Client: The target is a MarR family winged helix-turn-helix transcriptional regulator from Nocardia.

Target sequence: MAEMRQLFDDLVRSQIGLWNLADARLREQLGTSAGVYDTLRAIAATDPARVHDLADRLLVTVGGMSKAVDRLEAQGLCVRRANPGDRRSSIIELTPAGKELLAQANTVLDRAFADAVGAVLSPAEAAELQRSLAKLRSVAVSTPASARR

Starting minibinder: SIAALVRSLRAFLERRKAAVPADDPETKELYQEAIDRLDASGGNPAKILKILWMARFVVELDLDDDDDDDDGLASSMQVLDDSMFALLDEVAAQ

Backbone model:
Amino acid sequence: MAEMRQLFDDLVRSQIGLWNLADARLREQLGTSAGVYDTLRAIAATDPARVHDLADRLLVTVGGMSKAVDRLEAQGLCVRRANPGDRRSSIIELTPAGKELLAQANTVLDRAFADAVGAVLSPAEAAELQRSLAKLRSVAVSTPASARR
Amino acid sequence: SIAALVRSLRAFLERRKAAVPADDPETKELYQEAIDRLDASGGNPAKILKILWMARFVVELDLDDDDDDDDGLASSMQVLDDSMFALLDEVAAQ
Repeated sequence: MAEMRQLFDDLVRSQIGLWNLADARLREQLGTSAGVYDTLRAIAATDPARVHDLADRLLVTVGGMSKAVDRLEAQGLCVRRANPGDRRSSIIELTPAGKELLAQANTVLDRAFADAVGAVLSPAEAAELQRSLAKLRSVAVSTPASARR
Repeated sequence: SIAALVRSLRAFLERRKAAVPADDPETKELYQEAIDRLDASGGNPAKILKILWMARFVVELDLDDDDDDDDGLASSMQVLDDSMFALLDEVAAQ
């Protein structure tokens, strides 16, 4: 296998493994999931946070995201607010409880990832990997060829 | 083969859709939407990978609220993870 095809394979397998680790630790320590965490983080990082924007960010359908938001709202973790610029959509905002759960989840995952990654990478290697992945994110956003055919 | 993977993933999604209670049409629609995107994917590995991630999200919405069905969630996630690994193997063979 060419080095770059192997690199892609390794990235995807690693991402699945780290996602499942995160999910297990969040369920164990906070009674929540990686999916809930990812949604709370997306709401916090998106301004304004509309369901369509969140769905695009998380690569899920609008219907699925709307159902996820309804669940979070029922749990008191977010609210839907009126959108003065478009009355047919809502702005999603974290409640204080949602912000607190997100902060707790970040702490759990910082420890879990530091332990898992630190077992196999030095701090210098992890920093280099982070810089390299940042470059890859930039190229993937800018390269439309595979997405248009 | 990618075609065999697509058929297997489609069958899994259809089984999950069929298992959704009749009083939950929203979840049935989420599975149907994933099936429709898979049918429209043309076997494109990038599109299939996105559909696999979307399917994980739908399966969690479907099964995560059932305390009595933790094994069902775990086994369904394993099917999707195995499908992702199979997709990577097929892409590497090209």

Consultant: All structures and binding outcomes here are computed, not measured.

Client: What do the binder mutations Lys50Val, Leu61Tyr, Asp81Met and Asp89Glu do together?

Consultant: Lys50 has no steady contact. Leu61 rests on the target's Gly64, Lys67 and Ala68, Asp81 hydrogen-bonds to its Asn20, and Asp89 pairs with its Arg13. The variant comes out far behind in the prediction. Tyr61 reaches target Thr39 and Leu72, the pose shifts, and Met81 cannot keep the Asn20 bond. Tyrosine may be too bulky at 61, though no mutation is isolated.

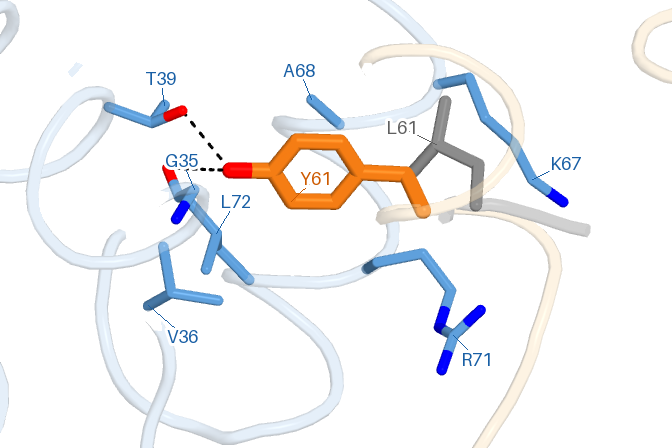
Leu61Tyr near target Thr39, Ala68 and Leu72, with the old side chain gray, the new one orange and target residues blue. Dashes in these pictures mark polar contacts in a single prediction; the text counts only contacts that most of the models share.

Client: How about Lys50Tyr, Glu60Lys, Asp65Asn and Phe85His?

Consultant: Glu60 bonds to the target's Arg27 and Ser33, Phe85 covers its Arg13 and Ile16, Asp65 grazes its Arg71, and Lys50 is free. This is a large predicted loss. Tyr50 reaches the target's tail and Lys60 pairs with its Asp23, but Lys60 also faces the positive Arg27, while His85 leaves Ile16. Repulsion and lost nonpolar contact may outweigh the additions.

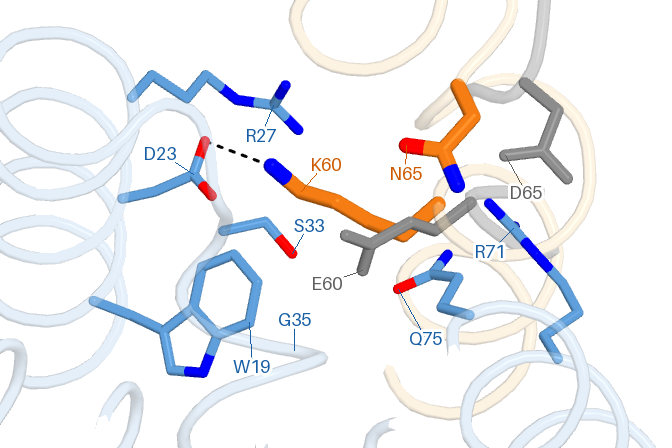
Glu60Lys and Asp65Asn with target Asp23, Arg27 and Arg71.

Client: And Glu26Asn, Glu33Arg, Phe57Ala and Leu88Gln?

Consultant: Phe57 lies against target Val60, Gly64 and Met65, and Leu88 against Phe8, Asp9, Val12 and Arg13. Glu33 touches target Thr61, and Glu26 brushes Lys67. The prediction puts this variant far behind, with no reliable pose. Shrinking Phe57 and making Leu88 polar plausibly weakens separate hydrophobic patches at once.

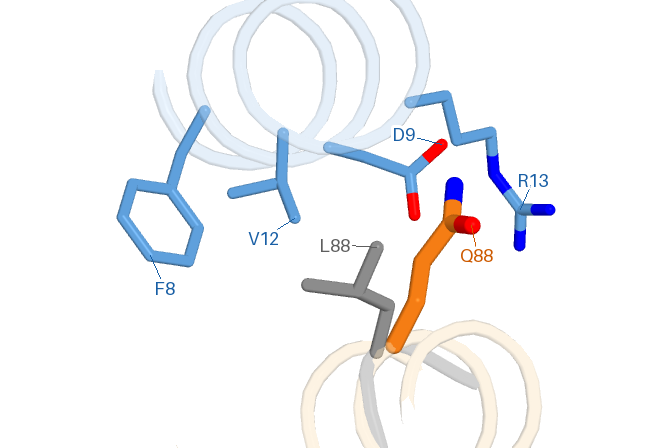
Leu88Gln, laid onto the earlier design's pose, beside target Phe8, Val12 and Arg13.

Client: What about Arg56Leu, Asp64Phe, Leu73Gly and Phe85Tyr?

Consultant: Arg56 hydrogen-bonds to target Asn20, and Phe85 sits on Arg13 and Ile16. Asp64 forms a salt bridge with target Arg27, which Leu73 just reaches. A large predicted loss follows, and the binder cannot be placed confidently. Phenylalanine cannot replace the charge pair, and glycine may loosen the binder's fourth helix.

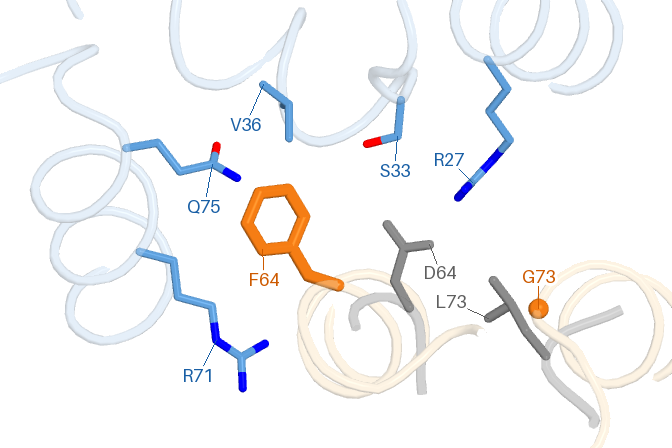
Asp64Phe and Leu73Gly with target Arg27 and Arg71.

Client: Suppose we take Thr27Asp, Phe57Val, Leu61Glu and Met84Tyr.

Consultant: Thr27 hydrogen-bonds to target Lys67, and Met84 touches Ile16. Phe57 and Leu61, neighbors on the binder's third helix, cover the target around Gly64. The variant falls far behind in the prediction and has no trustworthy pose. A smaller side chain and a charged one probably suit that largely nonpolar surface poorly.

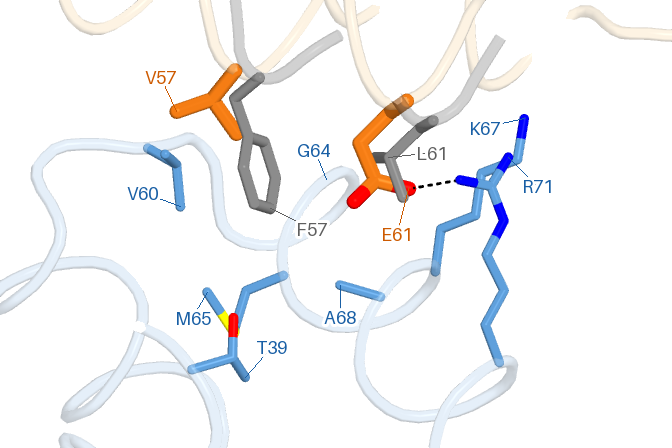
Leu61Glu and Phe57Val near target Val60, Gly64 and Ala68.

Client: What happens with Leu30Asn, Arg37Asn, Phe57Met and Asp65Tyr?

Consultant: Leu30 lies over target Gly63 and Gly64, beside the patch under Phe57. Arg37 and Asp65 only skim target Thr61 and Arg71, respectively. Again the predicted loss is large and the placement uncertain. Glycines leave backbone exposed for close packing, which polar asparagine and flexible methionine may provide less well.

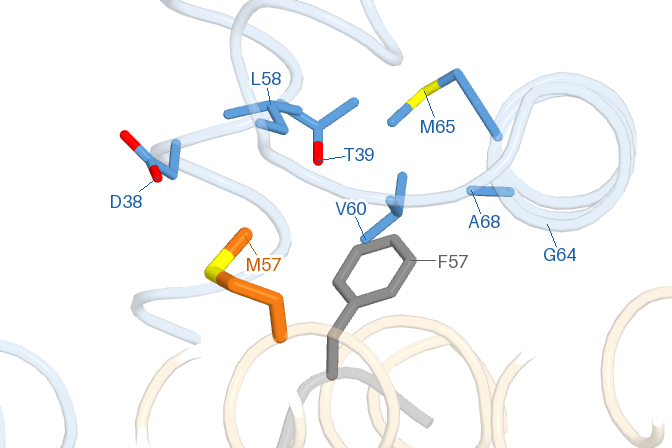
Phe57Met among target Val60, Gly64 and Met65.

Client: And Thr27Gln, Met54Asp, Leu73Tyr and Phe85Tyr?

Consultant: Thr27 bonds to target Lys67, Met54 leans on Thr61, Leu73 grazes Arg27, and Phe85 covers Arg13 and Ile16. This variant comes out ahead in the prediction and becomes the baseline. Gln27 and Tyr85 preserve the old contacts. Asp54 accepts a hydrogen bond from the target's Thr61 backbone, while Tyr73 lies along its Arg27 and bonds to Asp23. Adding polar bonds while keeping the hydrophobic center may explain it.

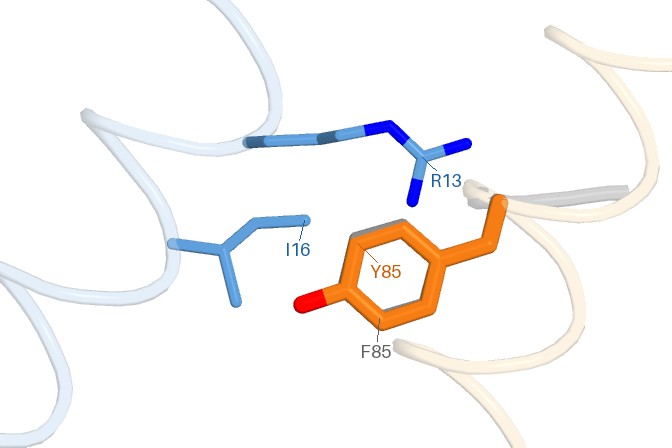
Phe85Tyr against target Arg13 and Ile16.

Client: From there, what does Tyr85Ile do alone?

Consultant: Tyr85, on the fourth helix, rests on target Arg13 and Ile16. The prediction is about level, so tyrosine stays. Isoleucine touches the same residues, suggesting that nonpolar bulk serves here without a ring.

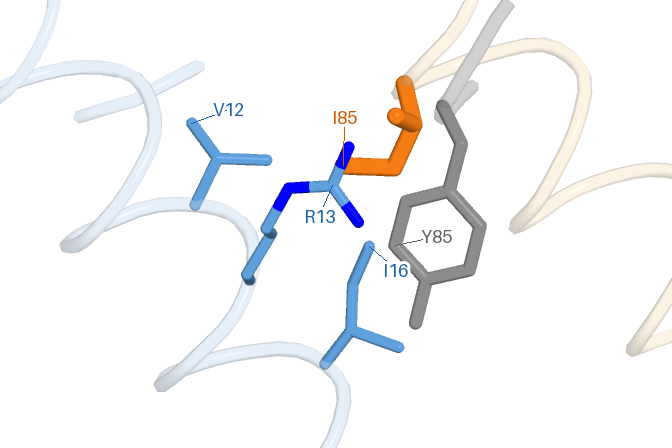
Tyr85Ile beside target Val12, Arg13 and Ile16.

Client: How do Lys47His, Phe57Arg, Asp65Ser and Leu88Tyr fare?

Consultant: Phe57 spans target Val60, Gly64, Met65 and Ala68, while Leu88 meets Phe8, Asp9 and Val12. Lys47 and Asp65 make little or no contact. The result is a large predicted loss. Arg57 only brushes its surroundings, and Tyr88 retains just target Val12. Both hydrophobic patches seem less well filled.

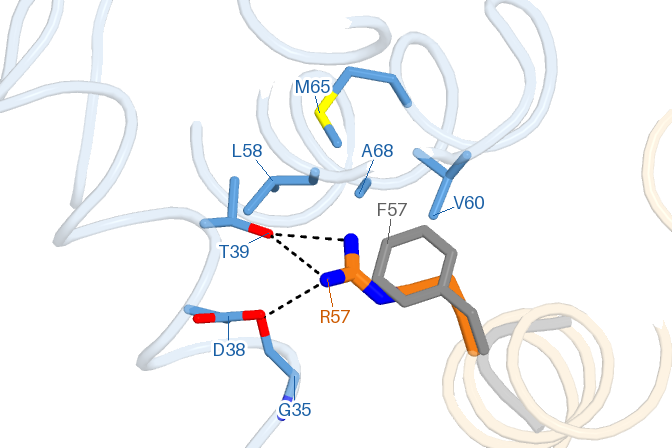
Phe57Arg near target Leu58, Val60 and Met65.

Client: What about Gln27Ile, Glu29Ala, Arg56Lys and Glu60Thr?

Consultant: Gln27 bonds to target Lys67, Arg56 to Asn20, and Glu60 to Arg27, Ser33 and Gly35. Glu29 has no steady partner. The variant roughly ties in the prediction and is not kept. Ile27 lies against target Lys67, and Lys56 and Thr60 against Trp19, so new packing may offset the lost polar bonds.

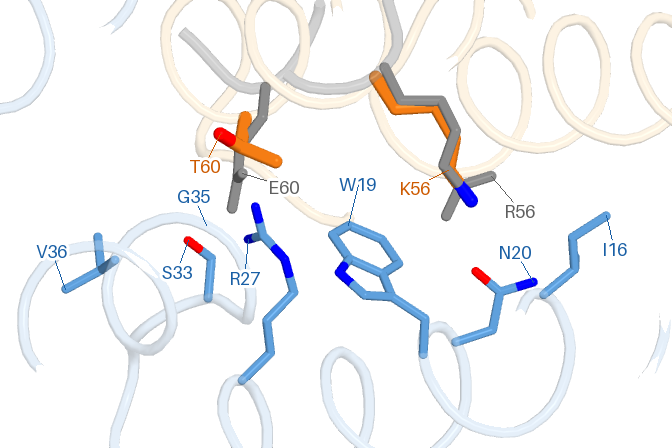
Glu60Thr and Arg56Lys with target Trp19, Asn20 and Arg27.

Client: And Lys50Tyr by itself?

Consultant: Lys50, on the third helix, makes no lasting target contact. The mutation gives a predicted gain and joins the baseline. The ring settles against target Leu59 and Arg148, probably extending the buried surface. Its earlier appearance in a losing variant shows how companion mutations can mask a useful one.

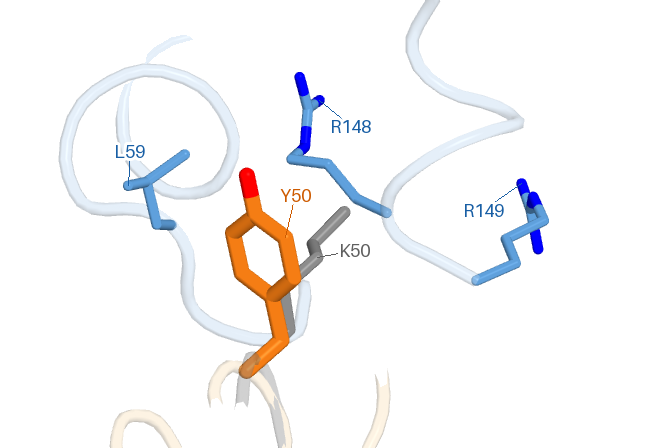
Lys50Tyr beside target Leu59 and Arg148.

Client: Does Asp65Gly matter?

Consultant: Asp65 sits in a binder loop, now without a steady partner. The prediction hardly moves, and aspartate stays. Glycine only grazes target Arg27, so this position appears peripheral.

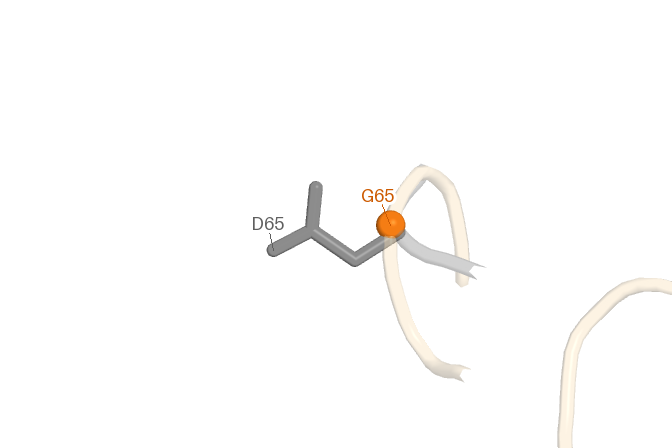
Asp65Gly, with no target residue close enough to be drawn.

Client: What of Leu30Ile, Leu49Val, Asp81Ile and Asp89Glu?

Consultant: Leu30 covers target Gly63, Gly64 and Lys67, and Leu49 brushes Phe8. Asp81 bonds to target Asn20, and Asp89 pairs with Arg13. This variant comes out behind in the prediction. Ile30 keeps its contacts, but Val49 falls short, Ile81 loses the hydrogen bond and Glu89 loses the salt bridge. Those polar losses along the fourth helix are a likely cause.

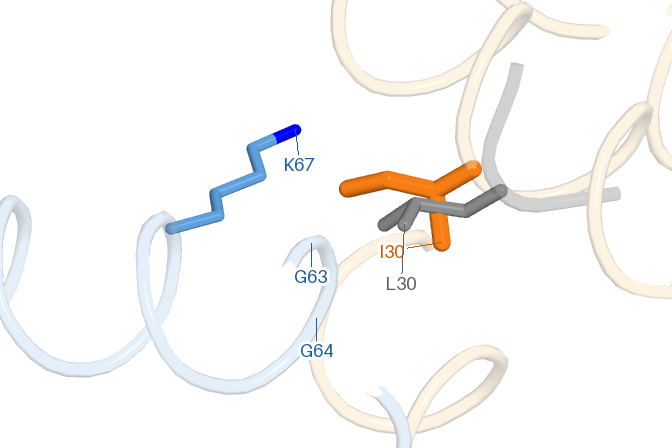
Leu30Ile over target Gly63, Gly64 and Lys67.

Client: And Tyr50Ser, Glu60Asn, Tyr73Asp and Asp81Asn?

Consultant: Tyr50 rests on target Leu59 and Arg148, and Tyr73 engages Asp23 and Arg27. Glu60 also pairs with that arginine, while Asp81 contacts target Ile16 and Asn20. Together they bring a predicted loss. Both asparagines still make hydrogen bonds, but Ser50 and Asp73 lose touch with the target, which points to the missing rings.

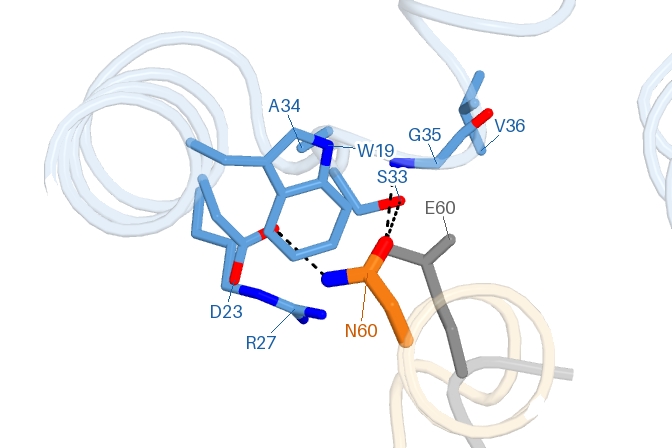
Glu60Asn among target Trp19, Asp23, Arg27 and Ser33.

Client: How about Glu29Ala, Arg56Lys, Asp71Glu and Met84Val?

Consultant: Glu29 and Asp71 have no steady partners. Arg56 bonds to target Asn20, and Met84 touches Val12 and Ile16. The prediction puts this variant ahead, making it the baseline. Val84 keeps only target Ile16, Lys56 skims Trp19 and Asn20, and Glu60 lies against Ser33 but loses its Arg27 salt bridge. These contacts do not explain the gain.

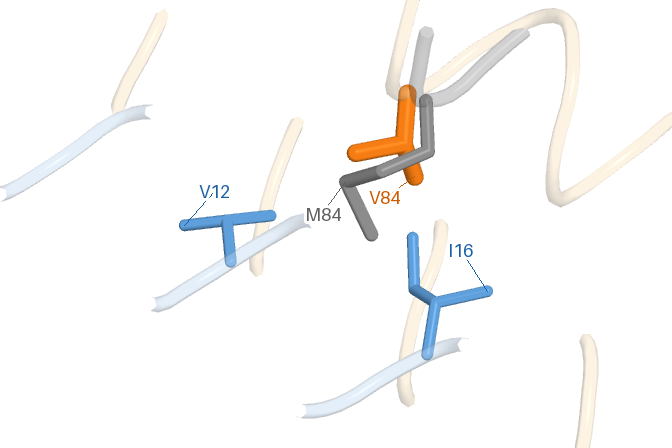
Met84Val next to target Val12 and Ile16.

Client: What does Asp64Glu do?

Consultant: Asp64, in a binder loop, forms salt bridges with target Arg27 and Arg71. There is no clear predicted change, so aspartate remains. Glutamate pairs only with Arg71, suggesting that the exact reach of the acid is not critical.

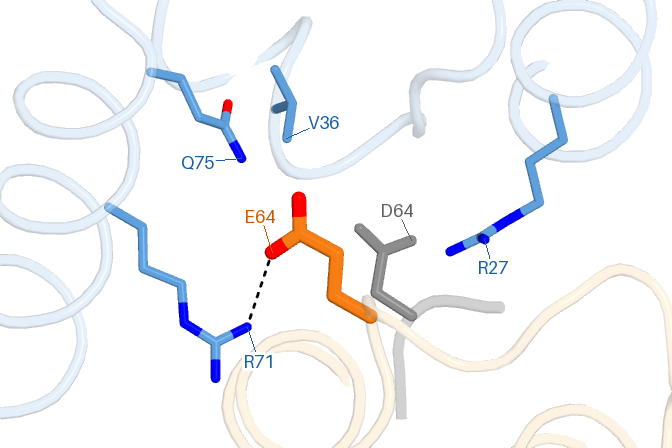
Asp64Glu with target Arg27 and Arg71.

Client: And Asp24Ser?

Consultant: Asp24, in another loop, pairs with target Lys67. The variant draws level in the prediction and is not adopted. Serine loses that contact, while binder Glu60 gains a salt bridge to target Arg71. Either that compensates or the original pair contributes little.

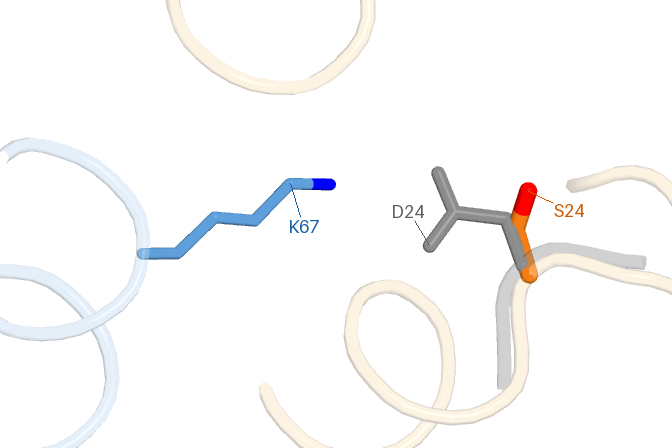
Asp24Ser near target Lys67.

Client: What about Leu61Tyr, Asp64Glu, Tyr73Asp and Val84Tyr?

Consultant: Leu61 sits on target Gly64, Lys67, Ala68 and Arg71, and Val84 on Ile16. Asp64 pairs with target Arg27 and Arg71, while Tyr73 engages Asp23 and Arg27. The predicted loss is large. Tyr61 moves off Gly64 and Lys67 toward target Val36 and Thr39, Glu64 makes no salt bridge, and Asp73 disengages. Since Asp64Glu alone is neutral, the other mutations, or the combination, are probably responsible.

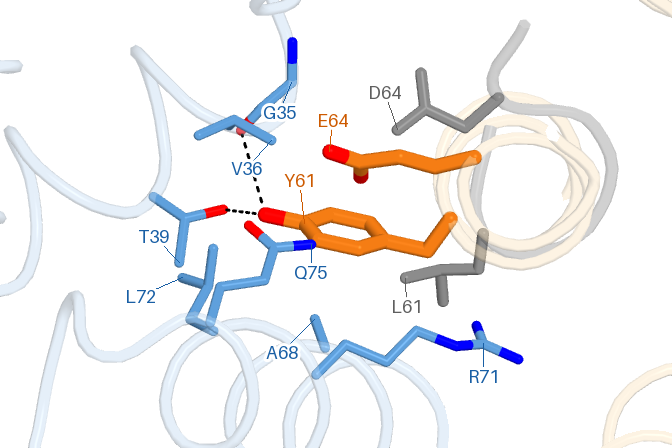
Leu61Tyr and Asp64Glu near target Val36, Thr39 and Arg71.

Client: Which design is best overall?

Consultant: The baseline carrying Thr27Gln, Glu29Ala, Lys50Tyr, Met54Asp, Arg56Lys, Asp71Glu, Leu73Tyr, Met84Val and Phe85Tyr. It comes out far ahead of the start in the prediction, with a confidently modelled interface.

Final sequence: SIAALVRSLRAFLERRKAAVPADDPEQKALYQEAIDRLDASGGNPAKILYILWDAKFVVELDLDDDDDDDEGYASSMQVLDDSVYALLDEVAAQ

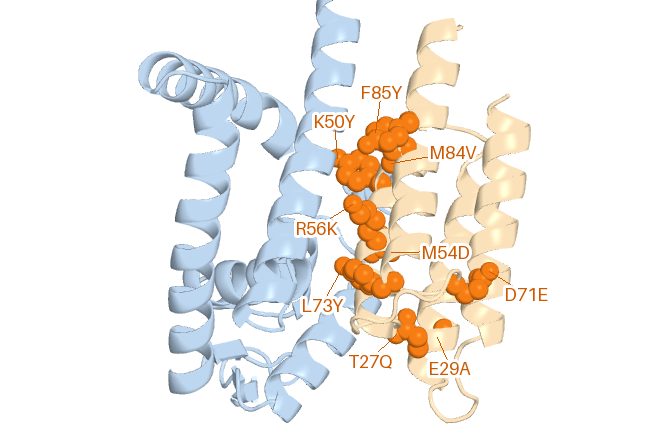
The final complex, with the target pale blue, the binder pale orange and side chains that differ from the start as orange spheres.

Client: So what does this target want from a binder?

Consultant: The predictions favor hydrophobic cover on two patches. Binder Leu30, Phe57 and Leu61 cover the target from Val60 to Ala68, with Trp53 nearby on its Trp19 and Leu59. Binder Val84, Tyr85 and Leu88 cover the target helix from Phe8 to Ile16, and isoleucine also serves at 85.

Around these, they favor tyrosine at binder position 50, the only gain traced to a single mutation, and at 73, where ring and hydroxyl both find partners. Aspartates fit at 54, by the target's Thr61 backbone, at 81, by its Asn20, and at 64 and 89, facing its arginines. Binder positions 24 and 65 look tolerant.

Avoid replacing Phe57, Leu61 or Leu88, putting lysine at 60, or removing the ring at 50 or 73. Every variant doing so comes out behind in the prediction, although each also carries other mutations.